Nanobody mutations against a RelE/ParE family toxin

The nanobody covers a patch where an N-terminal strand lies beside glutamate-rich helices on its target, a RelE/ParE family toxin from a type II toxin-antitoxin system. All structures and binding effects here are computed, and none is measured.

Target sequence: MYSVELSQRAQKFLEKLDNHLRERIEERLRKLEENPVPKDVKFIDRANGYKVFRYRIGDYRTLYKVKESEKIVLIAKIDKRPRVYSK

Starting nanobody: DVQLVESGGGLVQPGGSLRLSCAASGFTSDDYVMGWFRQAPGKEREFIGAIIWRTGIKFYAVSEKGRFTISRDNSKNTLYLQMNSLRPEDTAVYYCAADNTIKGILNNPAYWGQGTLVTVSS

Folding the sequences together gives this model.
């Protein structure tokens, strides 16, 4: 079973959200502890030997690394997807 | 009435290990963040790491991640800090803290325990 951890960048992003939205995102990220590569993620690349995935949660997207030997899922970045109608 | 009670501190040899516990009571929901801080003599209190209680998602200060591990036991409402490869500079009073938000735990936690002293000395 993996441990899900937040980078400092991910921490800063989540602390800006109101609580109910933050909780929804956190619940989706928690599921990565049981399955670090669910069917709805996209493999992006390898960084320093670790697999990097993108996980979309509603209007948000998350980049995360899987550290297989340490059993860690590191949430590297969370951001809000650009709004289409503002353009 | 929220209460946090640390235990498990003591004297340990360099290179040794110690597990601290923080028993929590008085929370009305699992919607909080709990974490560990320490304060060495003559130094400012420093953040070690925290856990989002509902989900178990963790975050750590950059400097201590490799030797210290945070965990929780939901059934006992208890937070743990496993400290390995201890060094004399880890000597400090270790505090359990809690807040409803990530921003709160990092900046000004609403609740604090009394602290437990860890002394690392040969």
């Amino acid at each position: 079973m993996y441990s899900v951890e937040l980078s400092q960048r991910a921490q800063k992003f989540l602390e800006k959200l109101d609580n109910h939205l933050r909780e929804r995102i956190e619940e989706r990220l928690r599921k990565l502890e049981e399955n670090p590569v669910p069917k709805d993620v996209k493999f992006i690349d390898r960084a320093n030997g670790y697999k990097v995935f993108r996980y979309r949660i509603g209007d948000y997207r998350t980049l995360y690394k899987v550290k297989e030997s340490e059993k860690i899922v590191l949430i590297a970045k969370i951001d809000k997807r650009p709004r289409v109608y503002s353009k | 009435d929220v209460q946090l009670v640390e235990s498990g501190g003591g004297l340990v040899q360099p290179g040794g290990s110690l597990r601290l516990s923080c028993a929590a009571s008085g929370f009305t929901s699992d919607d909080y963040v709990m974490g560990w801080f320490r304060q060495a003599p003559g130094k400012e209190r420093e953040f070690i790491g925290a856990i989002i209680w509902r989900t178990g998602i963790k975050f750590y200060a950059v400097s201590e991640k490799g030797r210290f591990t945070i965990s929780r036991d939901n059934s006992k409402n208890t937070l743990y800090l496993q400290m390995n490869s201890l060094r004399p500079e880890d000597t400090a009073v270790y505090y359990c803290a809690a807040d409803n938000t990530i921003k709160g735990i990092l900046n000004n936690p609403a609740y604090w325990g009394q602290g437990t002293l860890v002394t690392v000395s040969s």

Numbering runs sequentially along each chain, without an antibody numbering scheme. Mutations are always in the binder, and each variant is made from, and compared with, the best design so far.

Binder T55 rests against target E26, E27 and R30, and its CDR2 neighbor I57 against target V4, L6, E26, L29 and R30. What does T55K+I57N do to target engagement?

Prediction: Probably much weaker engagement. No reliable bound structure emerges. Asparagine may suit the nonpolar surroundings of position 57 poorly, though the lysine could also contribute.

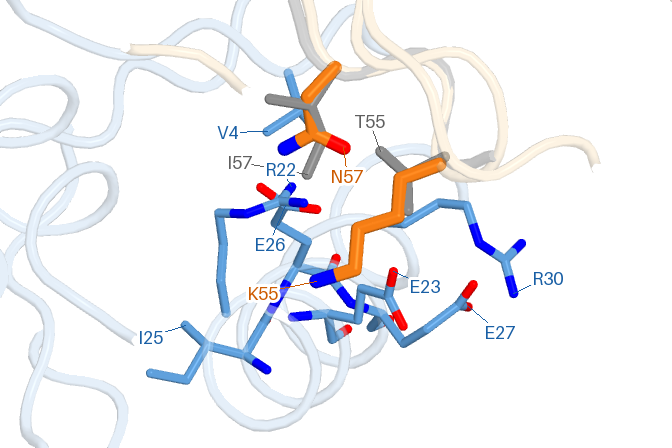
T55K+I57N laid onto the earlier pose near target V4, E26, E27 and R30, with old side chains gray, new ones orange and target residues blue. In every panel, a dashed line is a polar contact in that particular model; the text counts only contacts that most of the models share.

Binder I52, like T55, lies against target E26. How would you characterize the binding of I52E+T55K?

Prediction: Greatly impaired binding. The binder cannot be placed with confidence. Repulsion between the new glutamate and target E26 is one plausible cause.

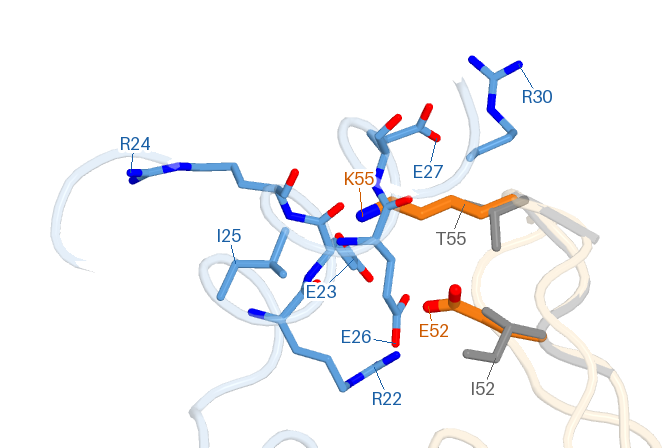
I52E+T55K laid onto the earlier pose near target E23, E26, E27 and R30.

Binder I57 sits among target V4, L6 and L29, while L106 in CDR3 only grazes target Q11 and E15. Does I57Q+L106S gain or lose affinity?

Prediction: It loses much of its expected affinity. The bound arrangement is uncertain. Both mutations add polarity, which probably costs more at the closely packed position 57.

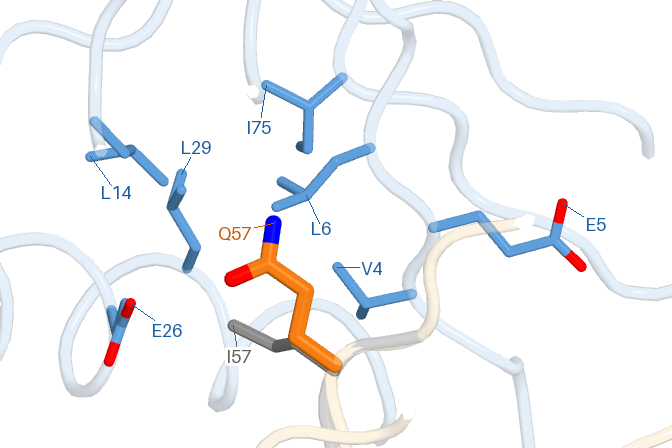
I57Q laid onto the earlier pose among target V4, L6, E26 and L29.

Binder R54 brushes target E23, E27 and R30, and F59 lies against target L6 and Q11. What follows for engagement from R54Y+F59M?

Prediction: Probably far weaker engagement. No dependable complex is found. Losing a positive charge near glutamates, losing an aromatic ring at position 59, or both may be responsible.

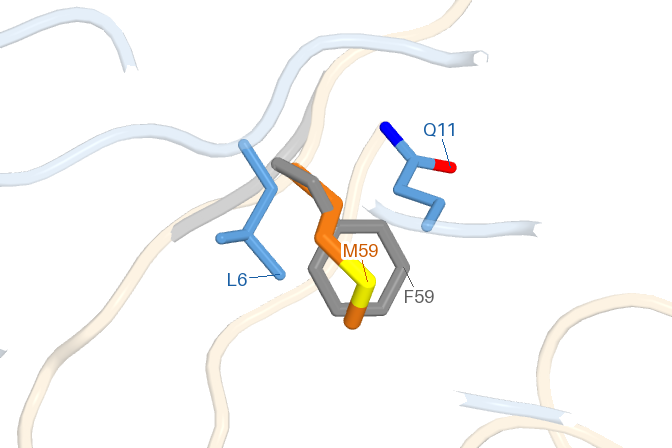
F59M beside target L6 and Q11.

Binder I52 contacts target E26, and F59 contacts target L6 and Q11. What is the binding outcome of I52N+F59M?

Prediction: Impaired binding. N52 scarcely reaches target E26, and M59 meets target Q8 and Q11 but leaves L6. The lost packing seems to outweigh a new contact between binder I102 and target Q11.

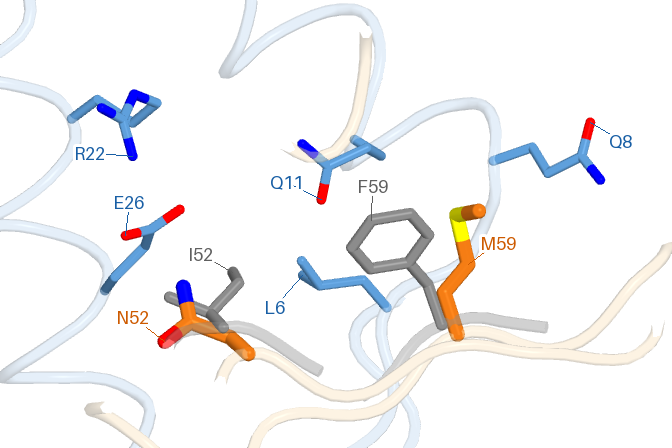
I52N+F59M with target L6, Q8, Q11 and E26.

Binder K58 hydrogen-bonds to target S3 and pairs its backbone with target V4 and L6, while K103 skims target E15. Does affinity rise or fall with K58N+K103R?

Prediction: Modelled affinity falls. N58 keeps those hydrogen bonds and R103 still only skims target E15, so the contacts do not explain the loss.

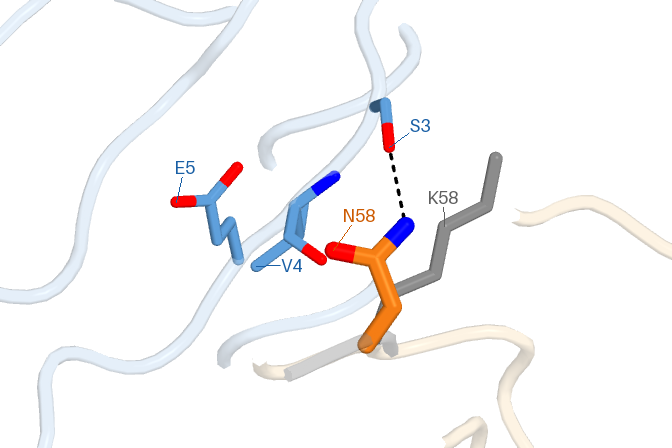
K58N beside target S3, V4 and E5.

Binder I52 and T55 both touch target E26, and T55 also reaches target E27 and R30. How does I52M+T55P affect engagement?

Prediction: Probably weaker engagement. M52 adds contact with target L6, but P55 loses target E27. Proline restricts the backbone and may distort the CDR2 turn, although its effect is not isolated.

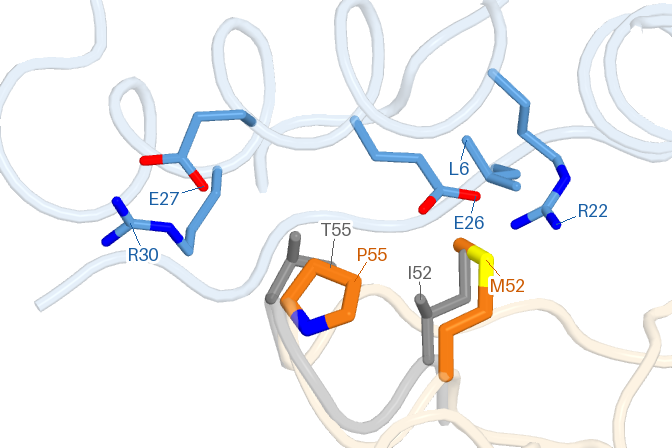
I52M+T55P with target L6, E26, E27 and R30.

Binder T55 leans on target E26, E27 and R30, and I57 spans the target's strand and helix. How does binding fare with T55Y+I57E?

Prediction: Severely impaired binding. No trustworthy pose results. Glutamate would put a charge among nonpolar groups and beside target E26, and tyrosine may crowd the helix.

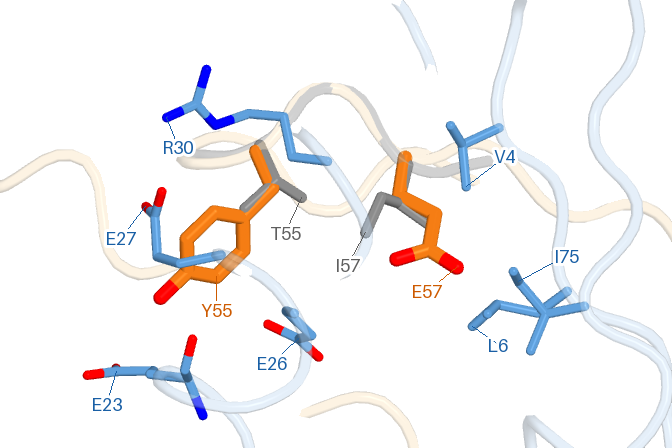
T55Y+I57E laid onto the earlier pose near target V4, L6, E26 and R30.

Binder I57 and F59 both count target L6 among their contacts. Is affinity gained or lost with I57V+F59I?

Prediction: A great deal of computed affinity is lost. The binder's placement becomes unreliable. Both replacements are nonpolar but smaller, suggesting that size and shape matter at one or both positions.

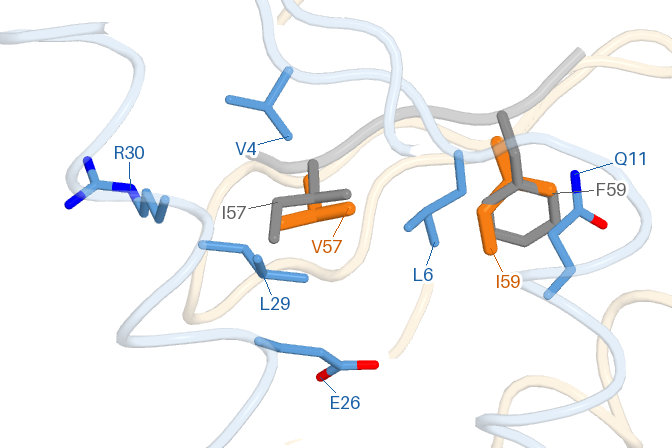
I57V+F59I with target V4, L6, Q11 and L29.

Binder K58 bonds to target S3, V4 and L6, while T101 lightly touches target N19. What is the consequence of K58Q+T101N for engagement?

Prediction: Probably weaker engagement. Q58 retains the backbone pairing and rests on target E5 but drops the S3 bond, and N101 makes no lasting contact. As with K58N, removing a positive charge near target E5 may hurt.

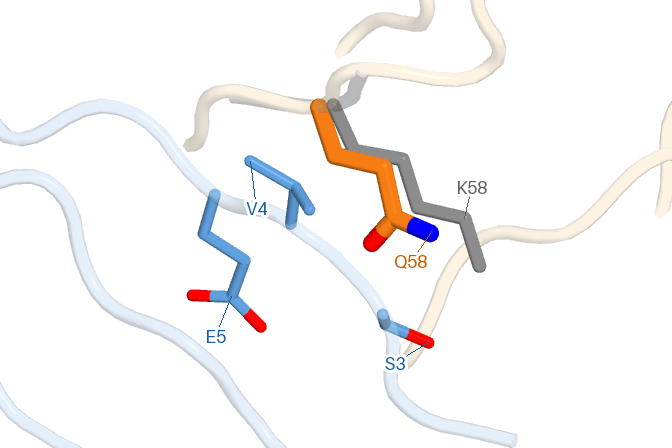
K58Q beside target S3, V4 and E5.

Binder T55 meets target E26, E27 and R30, and K58 runs along the target strand at S3, V4 and L6. How would you describe the binding of T55V+K58R?

Prediction: Improved binding. This becomes the best design so far, and both mutations carry forward. V55 keeps threonine's contacts with a methyl in place of the hydroxyl. R58 keeps the backbone pairing and exchanges the bond to target S3 for packing and a salt bridge with E5. Either change could account for the gain.

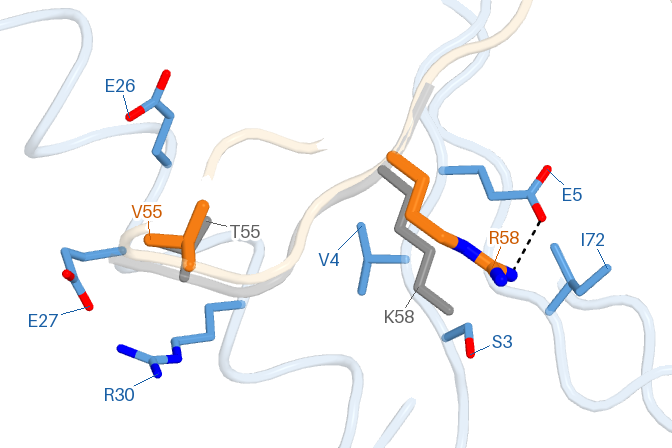
T55V+K58R with target S3, E5, E26, E27 and R30.

Binder M34 has no lasting target contact, while R58 forms a salt bridge with target E5. Does M34V+R58K gain or lose affinity?

Prediction: Neither; expected affinity is roughly conserved, and the variant is not kept. K58 gives up the salt bridge and recovers the bond to target S3. Either positive residue appears to serve, which points to T55V for the earlier gain, provided M34V masks nothing.

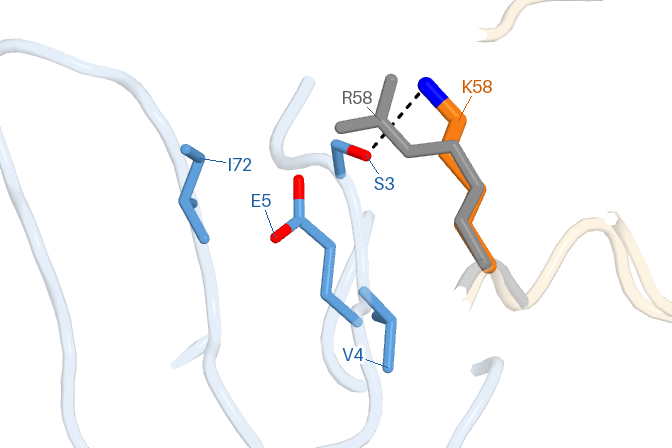
R58K beside target S3, V4, E5 and I72.

Binder I57 now touches target V4, L6 and E26, and K103 grazes target E15. What happens to engagement with I57L+K103R?

Prediction: Probably weaker engagement. L57 keeps these partners and adds target L29, while R103 remains peripheral. The contacts offer no clear explanation, and either mutation could be responsible.

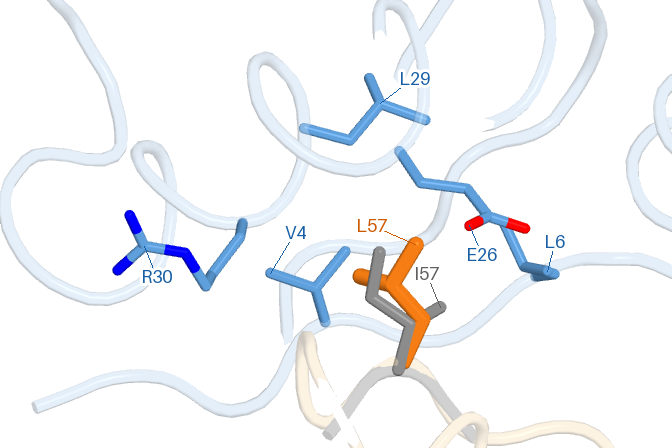
I57L among target V4, L6, E26 and L29.

Binder I57 nestles against target V4, L6 and E26, and I102 against target E15. What binding outcome follows from I57V+I102F?

Prediction: Greatly impaired binding. No convincing bound structure is obtained. Both variants containing I57V fare badly, so valine may underfill the site, but neither tests it alone.

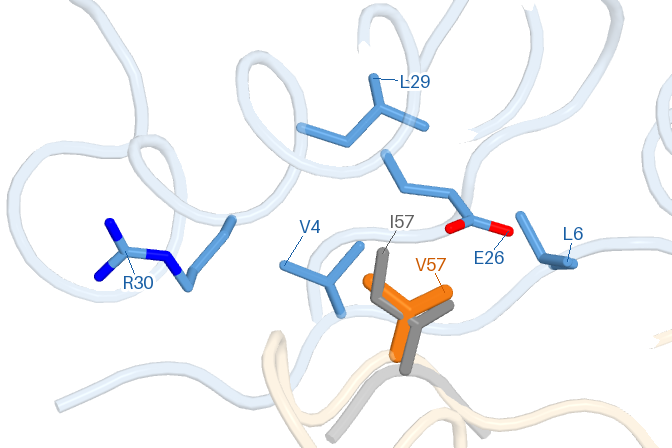
I57V among target V4, L6, E26 and L29.

Binder I52 contacts target E26, and V55 contacts target E26, E27 and R30. Does I52K+V55R raise or lower affinity?

Prediction: It sharply lowers modelled affinity. The pose is left in doubt. Although nearby glutamates might attract positive charges, these long side chains may not fit, and target R30 could repel them.

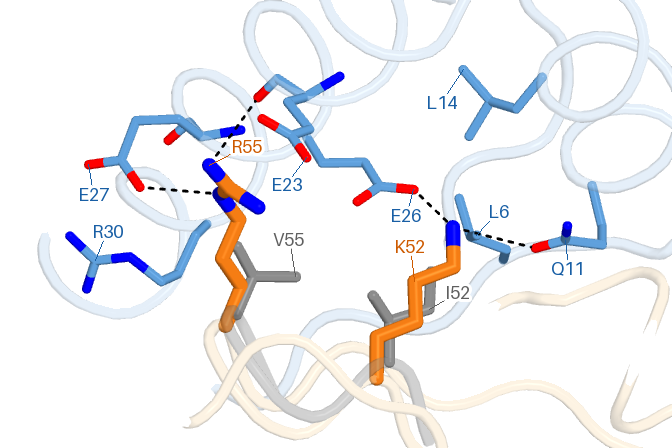
I52K+V55R with target E23, E26, E27 and R30.

Binder I57 lies between target V4, L6 and E26, while K103 just reaches target E15. How does engagement respond to I57W+K103Y?

Prediction: Probably much weaker engagement. Yet W57 adds target L29 and R30 and a hydrogen bond to E33, and Y103 settles against target E15. Binder D31, R54 and I102 also gain contacts, while V55 loses target E27. The contacts alone do not explain the drop; perhaps the bulky tryptophan forces a less favorable fit.

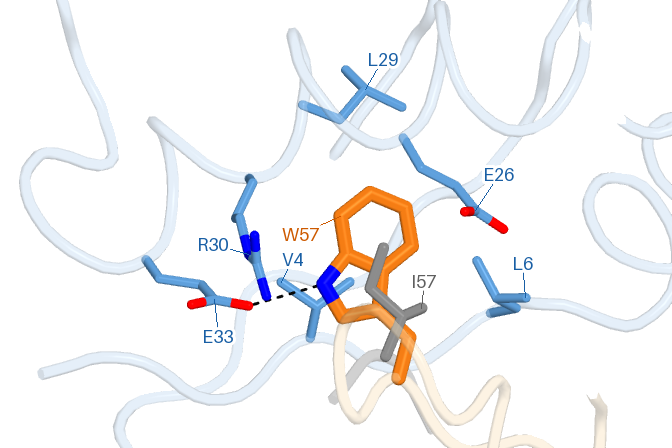
I57W with target V4, L6, L29, R30 and E33.

Binder M34 makes no persistent target contact, and L106 brushes target Q11 and E15. How would you characterize the binding of M34V+L106K?

Prediction: Greatly improved binding. Both mutations join the best design so far. K106 hydrogen-bonds to target Q11 and forms a salt bridge with E15, while binder I102 gains packing against target L14, and binder K103 against target E15. L106K is the likelier cause, since V34 still lacks a stable contact and appeared in a neutral variant, though an indirect contribution remains possible.

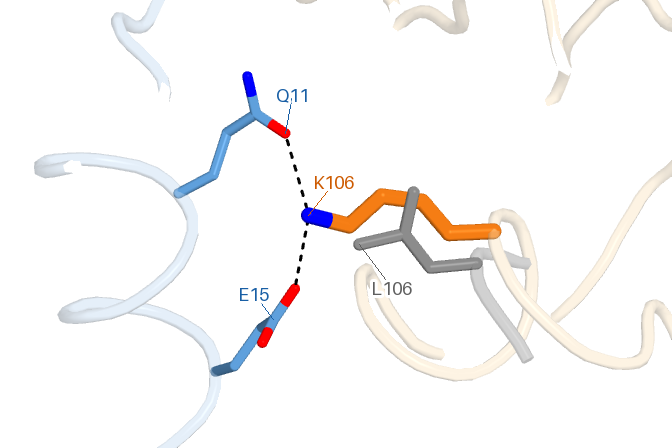
L106K beside target Q11 and E15.

Binder I52 rests on target E26, and K103 now rests on target E15. Does I52N+K103R gain or lose affinity?

Prediction: It loses much of its computed affinity. N52 hydrogen-bonds to target E26 and binder D31 and R54 gain polar contacts, but V55 leaves target E26 and R103 hardly meets target E15. The new polar bonds apparently fail to make up for the lost packing.

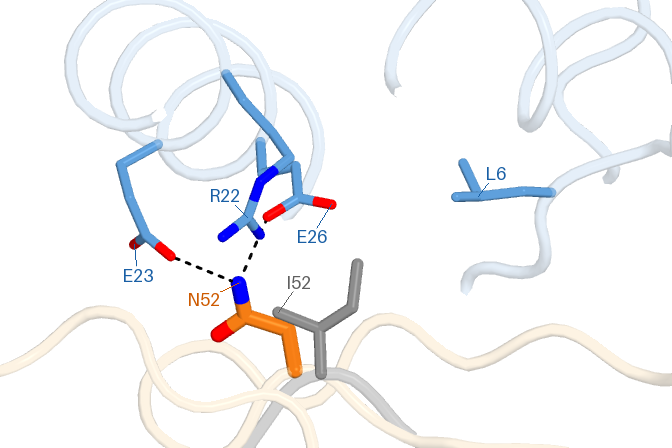
I52N with target L6, R22, E23 and E26.

The best design overall carries M34V+T55V+K58R+L106K. It is predicted to bind far better than the starting nanobody, and its interface is modelled with confidence.

Final nanobody: DVQLVESGGGLVQPGGSLRLSCAASGFTSDDYVVGWFRQAPGKEREFIGAIIWRVGIRFYAVSEKGRFTISRDNSKNTLYLQMNSLRPEDTAVYYCAADNTIKGIKNNPAYWGQGTLVTVSS

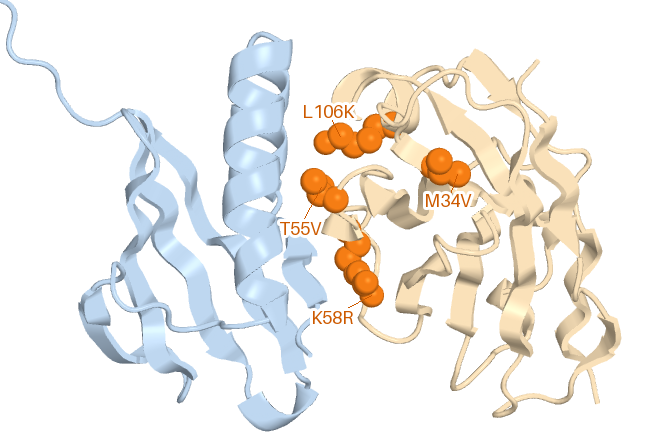
The final complex, with the target pale blue, the binder pale orange and side chains that differ from the start as orange spheres.

The predictions favor a nonpolar CDR2 face despite the target's many charges: I52 against target E26, a compact V55 against target E26, E27 and R30, I57 among target V4, L6, E26 and L29, and aromatic F59 over target L6 and Q11. Binder position 58 pairs its backbone with the target strand and appears to prefer arginine or lysine. Around this core, binder R54 forms a salt bridge with target E27, and binder framework residues Y60 and V62 cover target E5 and Q8.

In CDR3, the predictions favor lysine at 106 to reach target Q11 and E15, with I102 and K103 packed alongside. They disfavor variants with polar or charged residues at 52 or 57, a different size or shape at 57 or 59, bulky residues or proline at 55, or neutral amides at 58. Because the mutations come in pairs, these preferences are inferences, but together they suggest preserving the close nonpolar fit and placing complementary charge at its edge.